# Minibinder variants against the Marvinvirus tail terminator

Target, the Marvinvirus tail terminator: MAIELPAWWTEAAQKRTAALKIEDVMIALFTPLMQGVRCVYWLPTDEVTQQVLFEDSEAFLRIYRLDGEVDLDNRRCIHRVQFAGISESRNDSSRIMAFVQWVLYAYEHASYVTMPDGEKVSMRFLRETQGPFLDPQQIRDSRLVPVTVEVETSWPKGLPDPRQHLDM

Starting design, a 71-residue minibinder: SEDEEELEELEELLEEVDTPEEFRAFYRRFNRFAKRTGGKGERVATLRYYIDKTHNEVYERHGDGEPFRRR

Predicted structure:
Amino acid sequence: MAIELPAWWTEAAQKRTAALKIEDVMIALFTPLMQGVRCVYWLPTDEVTQQVLFEDSEAFLRIYRLDGEVDLDNRRCIHRVQFAGISESRNDSSRIMAFVQWVLYAYEHASYVTMPDGEKVSMRFLRETQGPFLDPQQIRDSRLVPVTVEVETSWPKGLPDPRQHLDM
Amino acid sequence: SEDEEELEELEELLEEVDTPEEFRAFYRRFNRFAKRTGGKGERVATLRYYIDKTHNEVYERHGDGEPFRRR
Repeated sequence: MAIELPAWWTEAAQKRTAALKIEDVMIALFTPLMQGVRCVYWLPTDEVTQQVLFEDSEAFLRIYRLDGEVDLDNRRCIHRVQFAGISESRNDSSRIMAFVQWVLYAYEHASYVTMPDGEKVSMRFLRETQGPFLDPQQIRDSRLVPVTVEVETSWPKGLPDPRQHLDM
Repeated sequence: SEDEEELEELEELLEEVDTPEEFRAFYRRFNRFAKRTGGKGERVATLRYYIDKTHNEVYERHGDGEPFRRR
């Protein structure tokens, strides 16, 4: 079912959607770096068994924003993001996460992620709030190696000003 | 070239993917292309970005709820 938002928002937001979702920023960052690993927040599963579907020995990096906050005064966003390496083996999942953590550590000083539309998003790695662990409670998910981090991004530019369209 | 034409066809096919089954069929075709050509270049990297975004949109629309499921 399609929702409909005002045209003044939709036309502008389509050009700047990457700045609205930290997951899209992370997909842009990691997808080019890892062949054979798909960057997703929705895992393909078998409807009957509820097990992750692996084709051609591929793996996944699950990227999911848990929560965050917005600093209006400084125009910055803080995101708490879970990354999980998911593959047919725990060792491969751990290898994925070690690489992901290493790339994130390189952002200890604010630097850019270039989006497909050419927009540069300033990102800074703040801290790792939960290190890698194995979740033994889920048989197939035992091959899932999650890490939770906090990252900071700048506010998106070029989005419409609602004050021009609202009776305020 | 034949590779550029196939890449263009893949880009167009991705826009028409609507179901998980269609996405998997598309993705198998993309994988054959990528294995044959080496999968290099900025245009291919851009396509992979949209492939992952399309995957998320399609599976979320047709999935049964939350990203992680209790087993």

The site spans a helical patch of the target, including Asp24, Ile27, Ala28 and Thr31, and a strand that runs from Arg38 to Val40 into a loop bearing Tyr41 and Trp42. Binder helix 3 lies across these elements. Helix 2 reaches target Arg38 and Glu55, while the binder's C-terminal loop meets target Trp42, Arg62 and Leu144.

All structures are computer models, and all effects on binding are predicted from them rather than measured. Each trial mutates the current lead, the best design up to that point, and is compared with it.

## The middle of helix 3

In trial 1, D52P results in a loss of predicted affinity. Binder Asp52 hydrogen bonds to target Thr31 and the Cys39 backbone, and rests against Arg38. The variant cannot be placed reliably on the target, so its contacts are unknown. Proline lacks a polar side chain and tends to distort helices, and either property could account for the loss. The starting design remains the current lead.

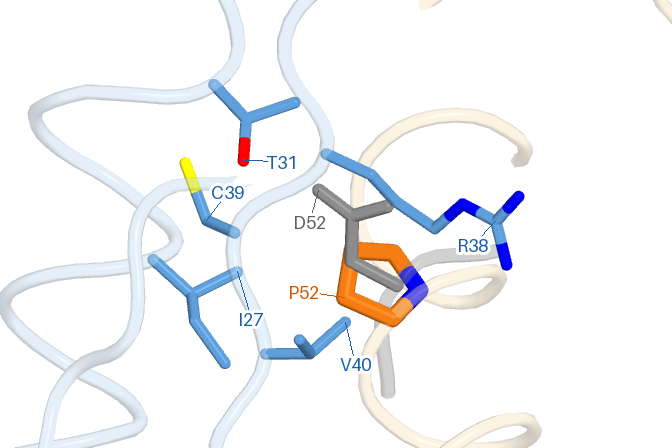
D52P, with the old side chain in gray, the new one in orange, and target residues including Thr31, Arg38 and Cys39 in blue. Dashes in these pictures mark polar contacts in a single prediction; the text counts only contacts that most of the models share.

In trial 2, N56S is predicted to make a better binder than the current lead. Binder Asn56 touches target Val40 and Tyr41 and hydrogen bonds to the backbone of Tyr41 and Trp42. Serine retains only the Tyr41 interactions. Elsewhere, binder Asp52 reaches target Val40 and the binder Gly65 backbone bonds to target Thr45, although binder Arg28 loses its salt bridge to target Glu55. The smaller side chain may let the helix settle more comfortably. N56S is carried forward.

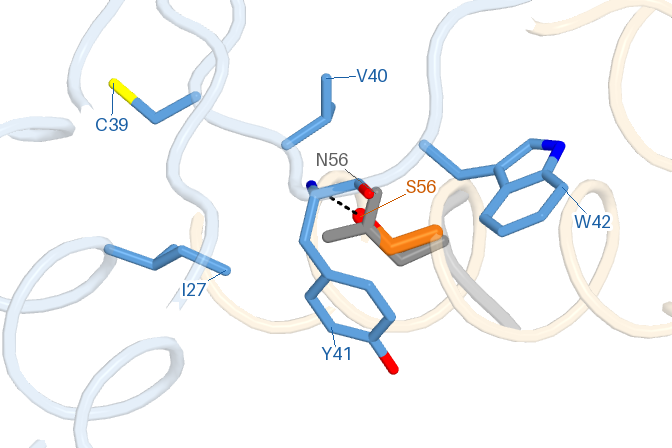
N56S beside target Val40, Tyr41 and Trp42.

R48K/Y59R, in trial 3, seems to diminish predicted affinity sharply. Binder Lys48 still touches target Thr31 but lacks arginine's hydrogen bonds to the Thr31 and Met34 backbone. Binder Arg59 stays against target Pro44 but gives up tyrosine's packing and backbone hydrogen bond with Trp42. Binder Asp52 also loses its salt bridge to target Arg38 and its contact with Val40. Either mutation could be responsible, and neither is kept.

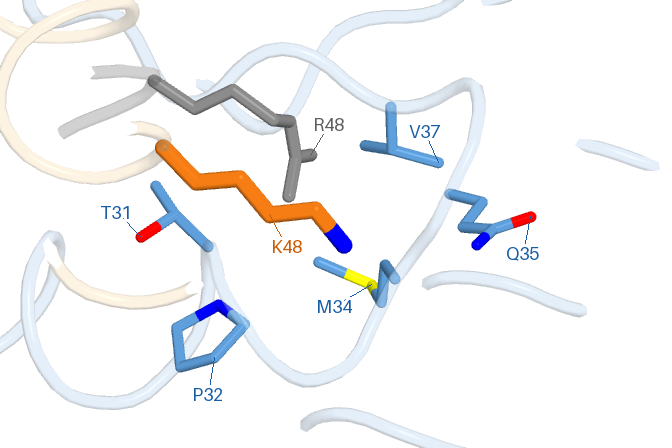
R48K near target Thr31, Pro32 and Met34.

In trial 4, the S56W variant's computed affinity decreases greatly. Binder Ser56 lies close enough to hydrogen bond with the target Tyr41 backbone, and a bulky indole probably cannot fit in the same space. The modelling finds no dependable arrangement for this complex, so the clash is an inference. Serine stays.

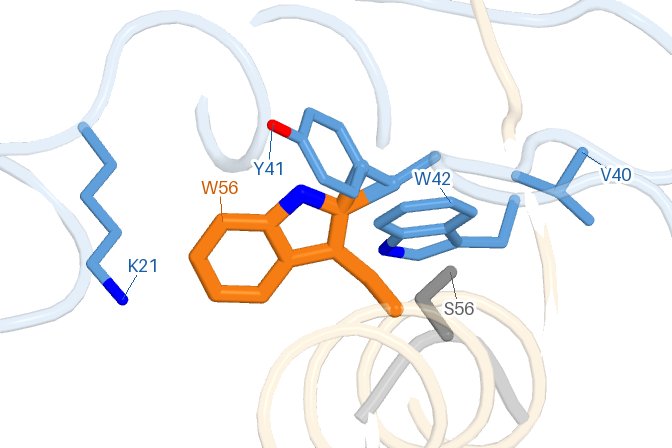
S56W with target Lys21, Val40, Tyr41 and Trp42.

## The C-terminal loop and its surroundings

In trial 5, the E57D/E66D variant is predicted to bind about as tightly as the current lead. Binder Glu57, on helix 3, only grazes target Tyr41, whereas Asp57 hydrogen bonds to it. In the loop, Asp66 reproduces the contacts of Glu66. Binder Pro67 gains contact with target Leu43, and binder Asp52 loses contact with target Val40. The exchange brings no evident advantage, and the pair is set aside.

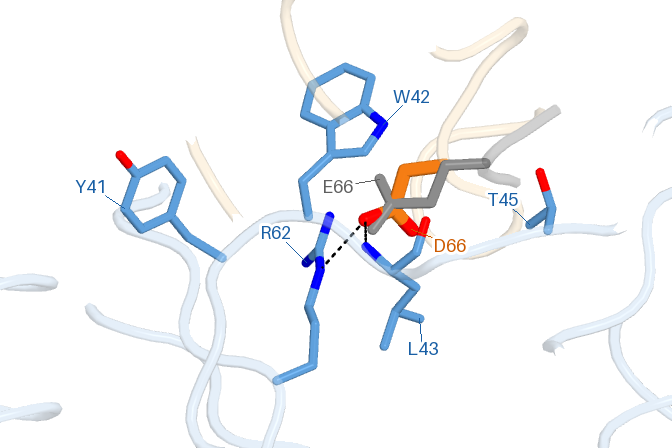
E66D, from the double mutant, with target Trp42, Leu43 and Arg62.

E66D alone, in trial 6, looks neutral in the predictions. Both acids lie against target Trp42 and Leu43, hydrogen bond to the Leu43 backbone and form a salt bridge with Arg62. The shorter side chain apparently suffices, although binder Asp52 again parts from target Val40. Glu66 is retained.

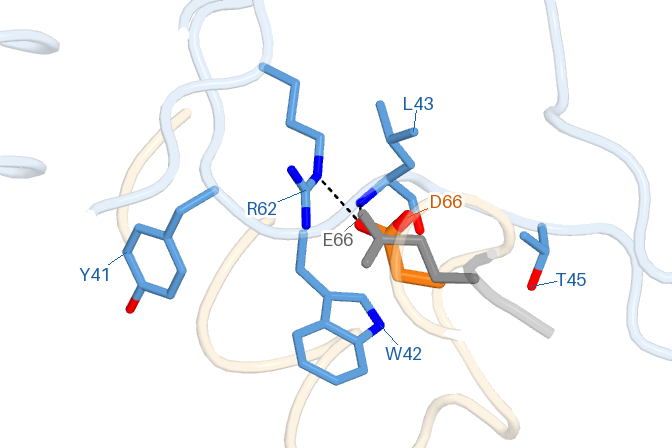
E66D among target Trp42, Leu43, Thr45 and Arg62.

With F68Y, in trial 7, predicted affinity is neither clearly gained nor lost. Binder Phe68 rests on target Arg62, Gln82 and Leu144. Tyrosine instead meets target Leu43 and bonds through its own backbone to Arg62, while binder Asp52 loses target Val40. One set of loop contacts may simply substitute for another, and the current lead is unchanged.

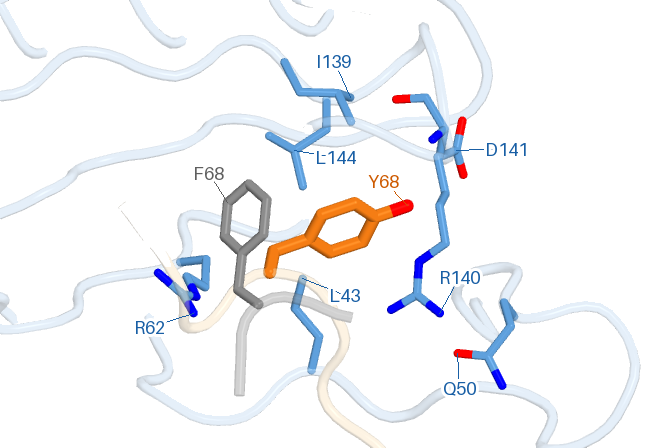
F68Y near target Leu43, Arg62 and Leu144.

## Helices 2 and 3

In trial 8, N31K/Y49K is predicted to make a far poorer binder. Binder Asn31 only brushes target Asp56, but binder Tyr49 covers a nonpolar patch formed by target Ile27, Ala28 and Pro116. The variant yields no trustworthy bound structure. Replacing an aromatic ring with a charge on that patch is a plausible cause, but the paired mutations cannot be separated. Both are dropped.

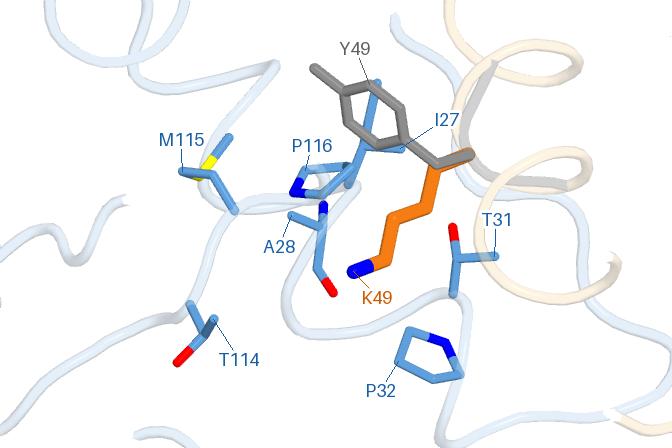
Y49K, with the variant laid onto the earlier design's pose, near target Ile27, Ala28 and Pro116.

S56T, in trial 9, appears to weaken modelled binding severely. Like serine, threonine touches target Tyr41 and hydrogen bonds to its backbone. Binder Asp52 loses target Val40, but that also happens in neutral variants, so the contacts do not explain the drop. Threonine's extra methyl group may crowd a tight site, consistent with serine also outranking asparagine and tryptophan. Ser56 remains.

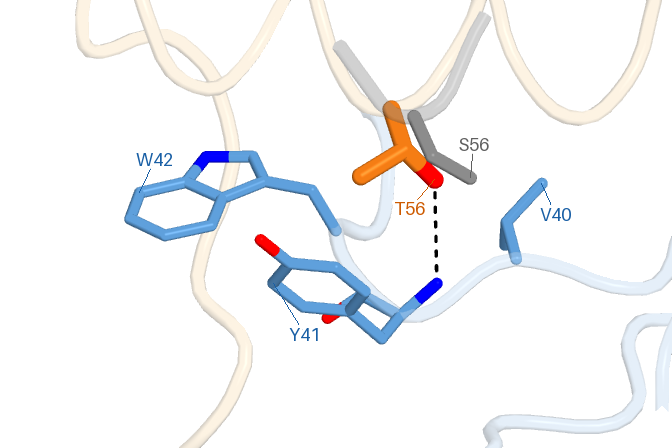
S56T beside target Val40, Tyr41 and Trp42.

In trial 10, the D52N variant's predicted affinity increases. Binder Asn52 keeps the hydrogen bond to target Thr31 and the packing with Cys39, and replaces the Arg38 salt bridge with a hydrogen bond. It no longer bonds to the Cys39 backbone or packs against Arg38 and Val40. Binder Arg48 also releases target Thr31, and binder Phe68 leaves target Gln82. These losses do not explain a gain, though a neutral amide may be less costly to bury than a carboxylate. D52N joins N56S in the current lead.

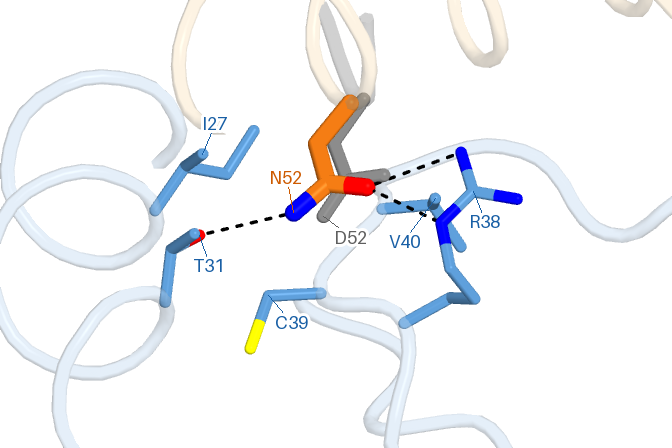
D52N with target Thr31, Arg38 and Cys39.

## Charged residues around the interface

In trial 11, the R24D/R69E variant is expected to bind less tightly than the current lead. Binder Arg24 makes only marginal contact with target Glu55, and Asp24 puts a like charge near it. Binder Arg69 bonds to the target Tyr41 backbone and lies against Trp42 and Tyr64, despite the nearby positive Arg62, whereas Glu69 has no persistent contact. Binder His55 also loses its bond to the target Trp42 backbone. Repulsion and lost contacts could both contribute, and neither mutation is adopted.

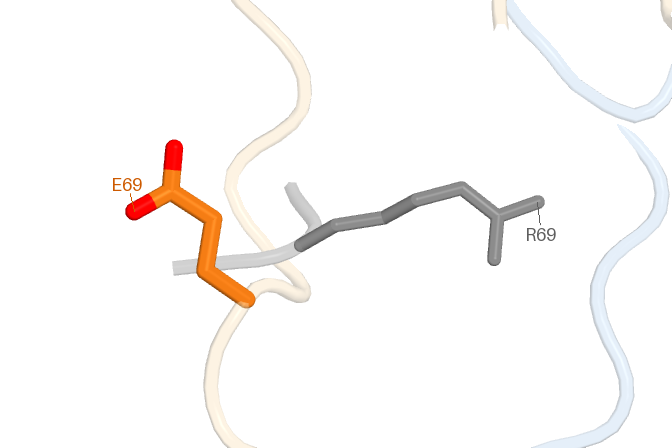
R69E, with the old binder laid onto the new pose and no target residue close enough to draw.

R69K, in trial 12, looks equivalent to the current lead in predicted binding. Lysine holds none of arginine's target contacts steadily, and binder Tyr50 separates from target Pro116. The Arg69 contacts therefore seem dispensable, which suggests that their loss alone does not explain trial 11. The mutation is not carried forward.

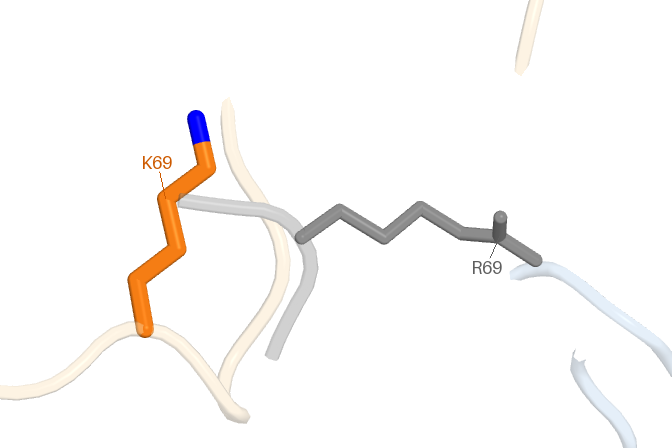
R69K, with the old binder superimposed on the new pose and no target residue within drawing range.

In trial 13, D64S produces no clear gain or loss in computed affinity. Binder Asp64 sits near the similarly charged target Glu47. Serine removes that pairing and hydrogen bonds through its backbone to target Trp42. Both changes appear favorable, so the contacts leave the flat result unexplained. Asp64 stays.

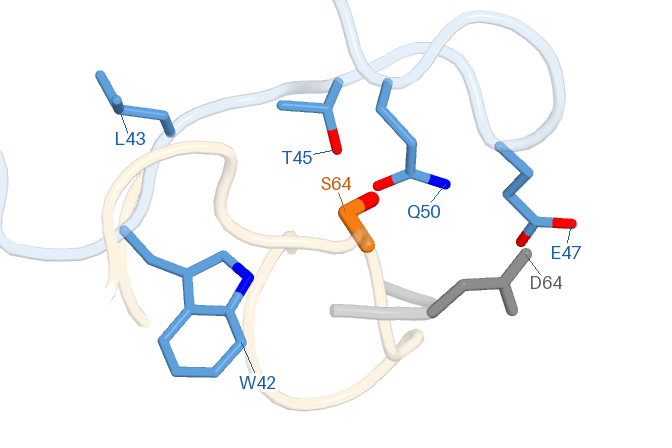
D64S near target Trp42, Glu47 and Gln50.

In trial 14, E60D is predicted to make a poorer binder. Either acid at this helix 3 position touches target Trp42. With aspartate, however, binder His55 loses its bond to the target Trp42 backbone, and binder Glu66 loses both its Trp42 packing and its bond to the target Leu43 backbone. The longer glutamate may help position its neighbors around the target loop, and it is retained.

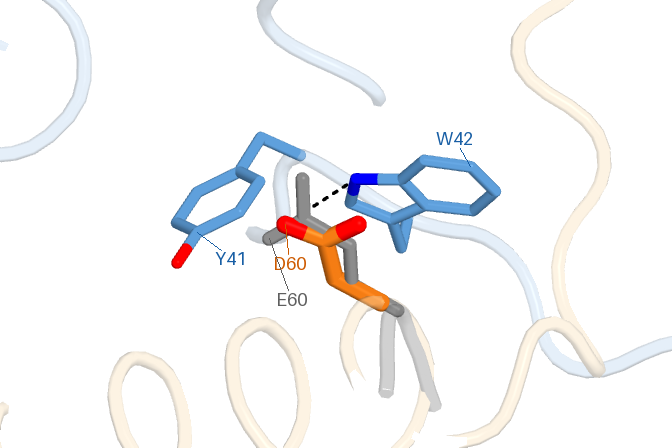
E60D beside target Tyr41 and Trp42.

Trial 15 repeats E66D, now with Asn52 present, and the mutation seems to leave predicted affinity intact. Binder Glu66 engages target Trp42, Leu43 and Arg62, but this time Asp66 forms no lasting contact. The similar outcomes with and without these interactions suggest that they contribute little on balance. The current lead keeps Glu66.

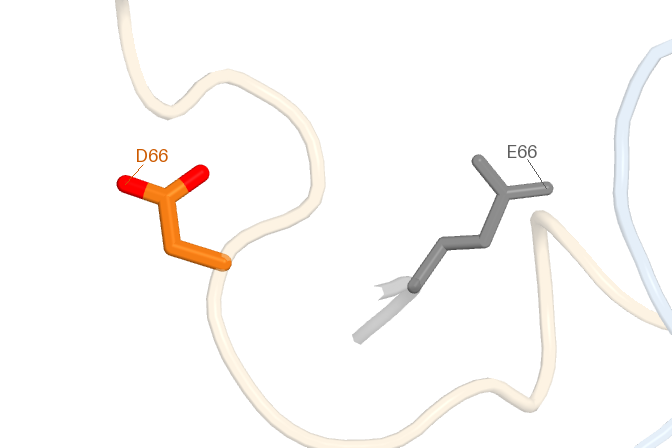
E66D, with the old binder overlaid on the new pose and no target residue near enough to show.

## Along helix 3 and into the loop

In trial 16, the H55S/G65D variant's modelled affinity increases. Binder His55 packs against target Arg38, Val40 and Pro44, and hydrogen bonds to Arg38 and the Trp42 backbone. Ser55 keeps only the Arg38 bond. Binder Asp65 has no stable contact, whereas the Gly65 backbone bonds to target Thr45. Binder Asn52 also loses its bond to target Arg38, and binder Tyr59 its packing with target Trp42. The contacts do not account for the improvement, and neither mutation can be credited alone. Both enter the current lead.

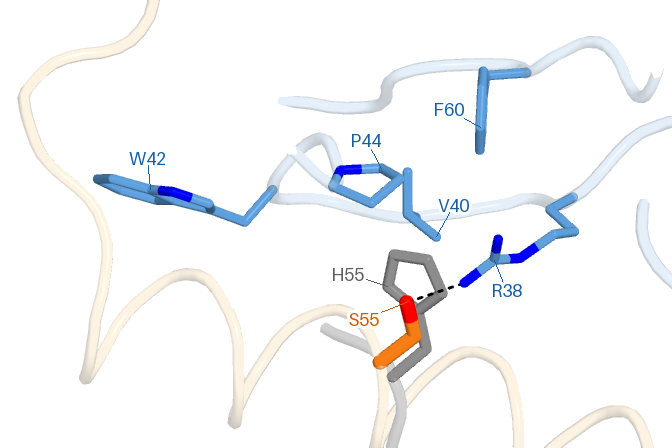
H55S with target Arg38, Val40, Trp42 and Pro44.

In trial 17, the A45N variant is predicted to bind more tightly than the current lead. Binder Ala45, on helix 3, has no consistent target contact, while the longer asparagine reaches target Pro32. The benefit may come from extending the interface along the target's helical patch, since no new hydrogen bond to the target appears. A45N is carried forward.

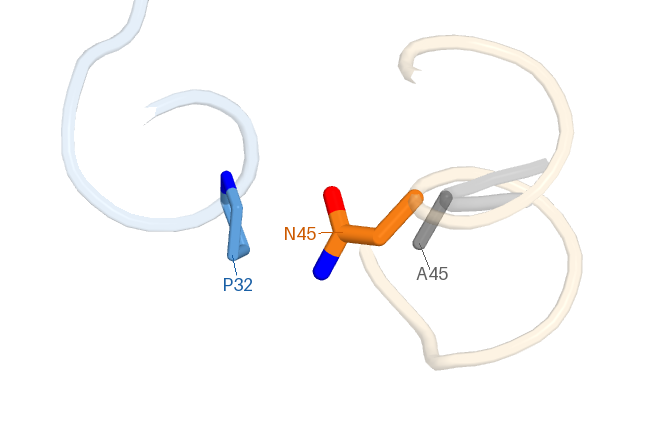
A45N beside target Pro32.

F68H, in trial 18, looks essentially neutral for predicted affinity. Binder Phe68 now rests on the hydrophobic target residues Leu43, Ile86 and Leu144, whereas the more polar histidine only skims target Tyr64. Binder Asn52 gains packing with target Arg38. As with F68Y, the particular contacts of this ring seem unnecessary. Phe68 is retained.

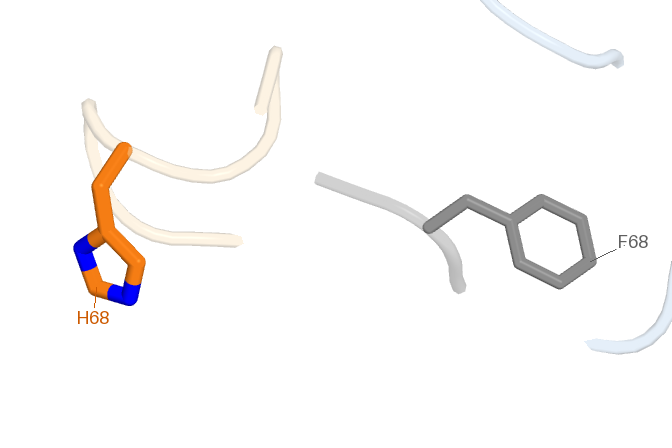
F68H, with the old binder laid onto the new pose and no target residue close enough to draw.

## The complete interface

The best design overall carries A45N/D52N/H55S/N56S/G65D. It is predicted to bind far better than the starting design, and its interface is modelled with confidence.

Its sequence is: SEDEEELEELEELLEEVDTPEEFRAFYRRFNRFAKRTGGKGERVNTLRYYINKTSSEVYERHGDDEPFRRR

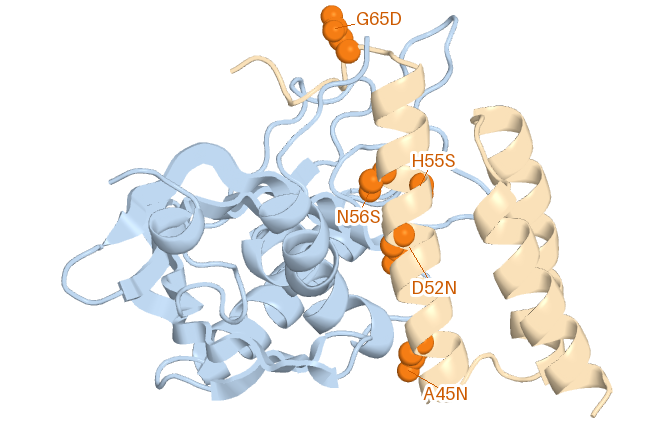
The whole final complex, with the target in pale blue, the binder in pale orange and the side chains that differ from the start as orange spheres.

The predictions favor an interface built on binder helix 3, with compact, neutral polar side chains facing the target strand and its neighbors. Binder Asn52 bonds to target Thr31, Ser55 to target Arg38, and Ser56 to the target Tyr41 backbone. Support for Ser55 comes only in combination with Asp65. Around this center, binder Asn45 meets target Pro32, Tyr49 covers the nonpolar patch at target Ile27 and Pro116, and Lys53 pairs with target Asp24. Binder Tyr59 and Glu60 engage target Trp42. On helix 2, binder Tyr27 lies against target Arg38 and Arg28 pairs with target Glu55, though these positions, like Lys53, are untested.

The predictions disfavor proline at binder position 52, the shorter acid at 60, and side chains larger than serine at 56, especially threonine and tryptophan. They also disfavor R48K/Y59R, N31K/Y49K and R24D/R69E as pairs. The single mutations tried at loop positions 64, 66, 68 and 69 change little, even when contacts disappear. For this target, the models appear to reward a close, uncrowded fit of helix 3 more than additional contacts in the loop.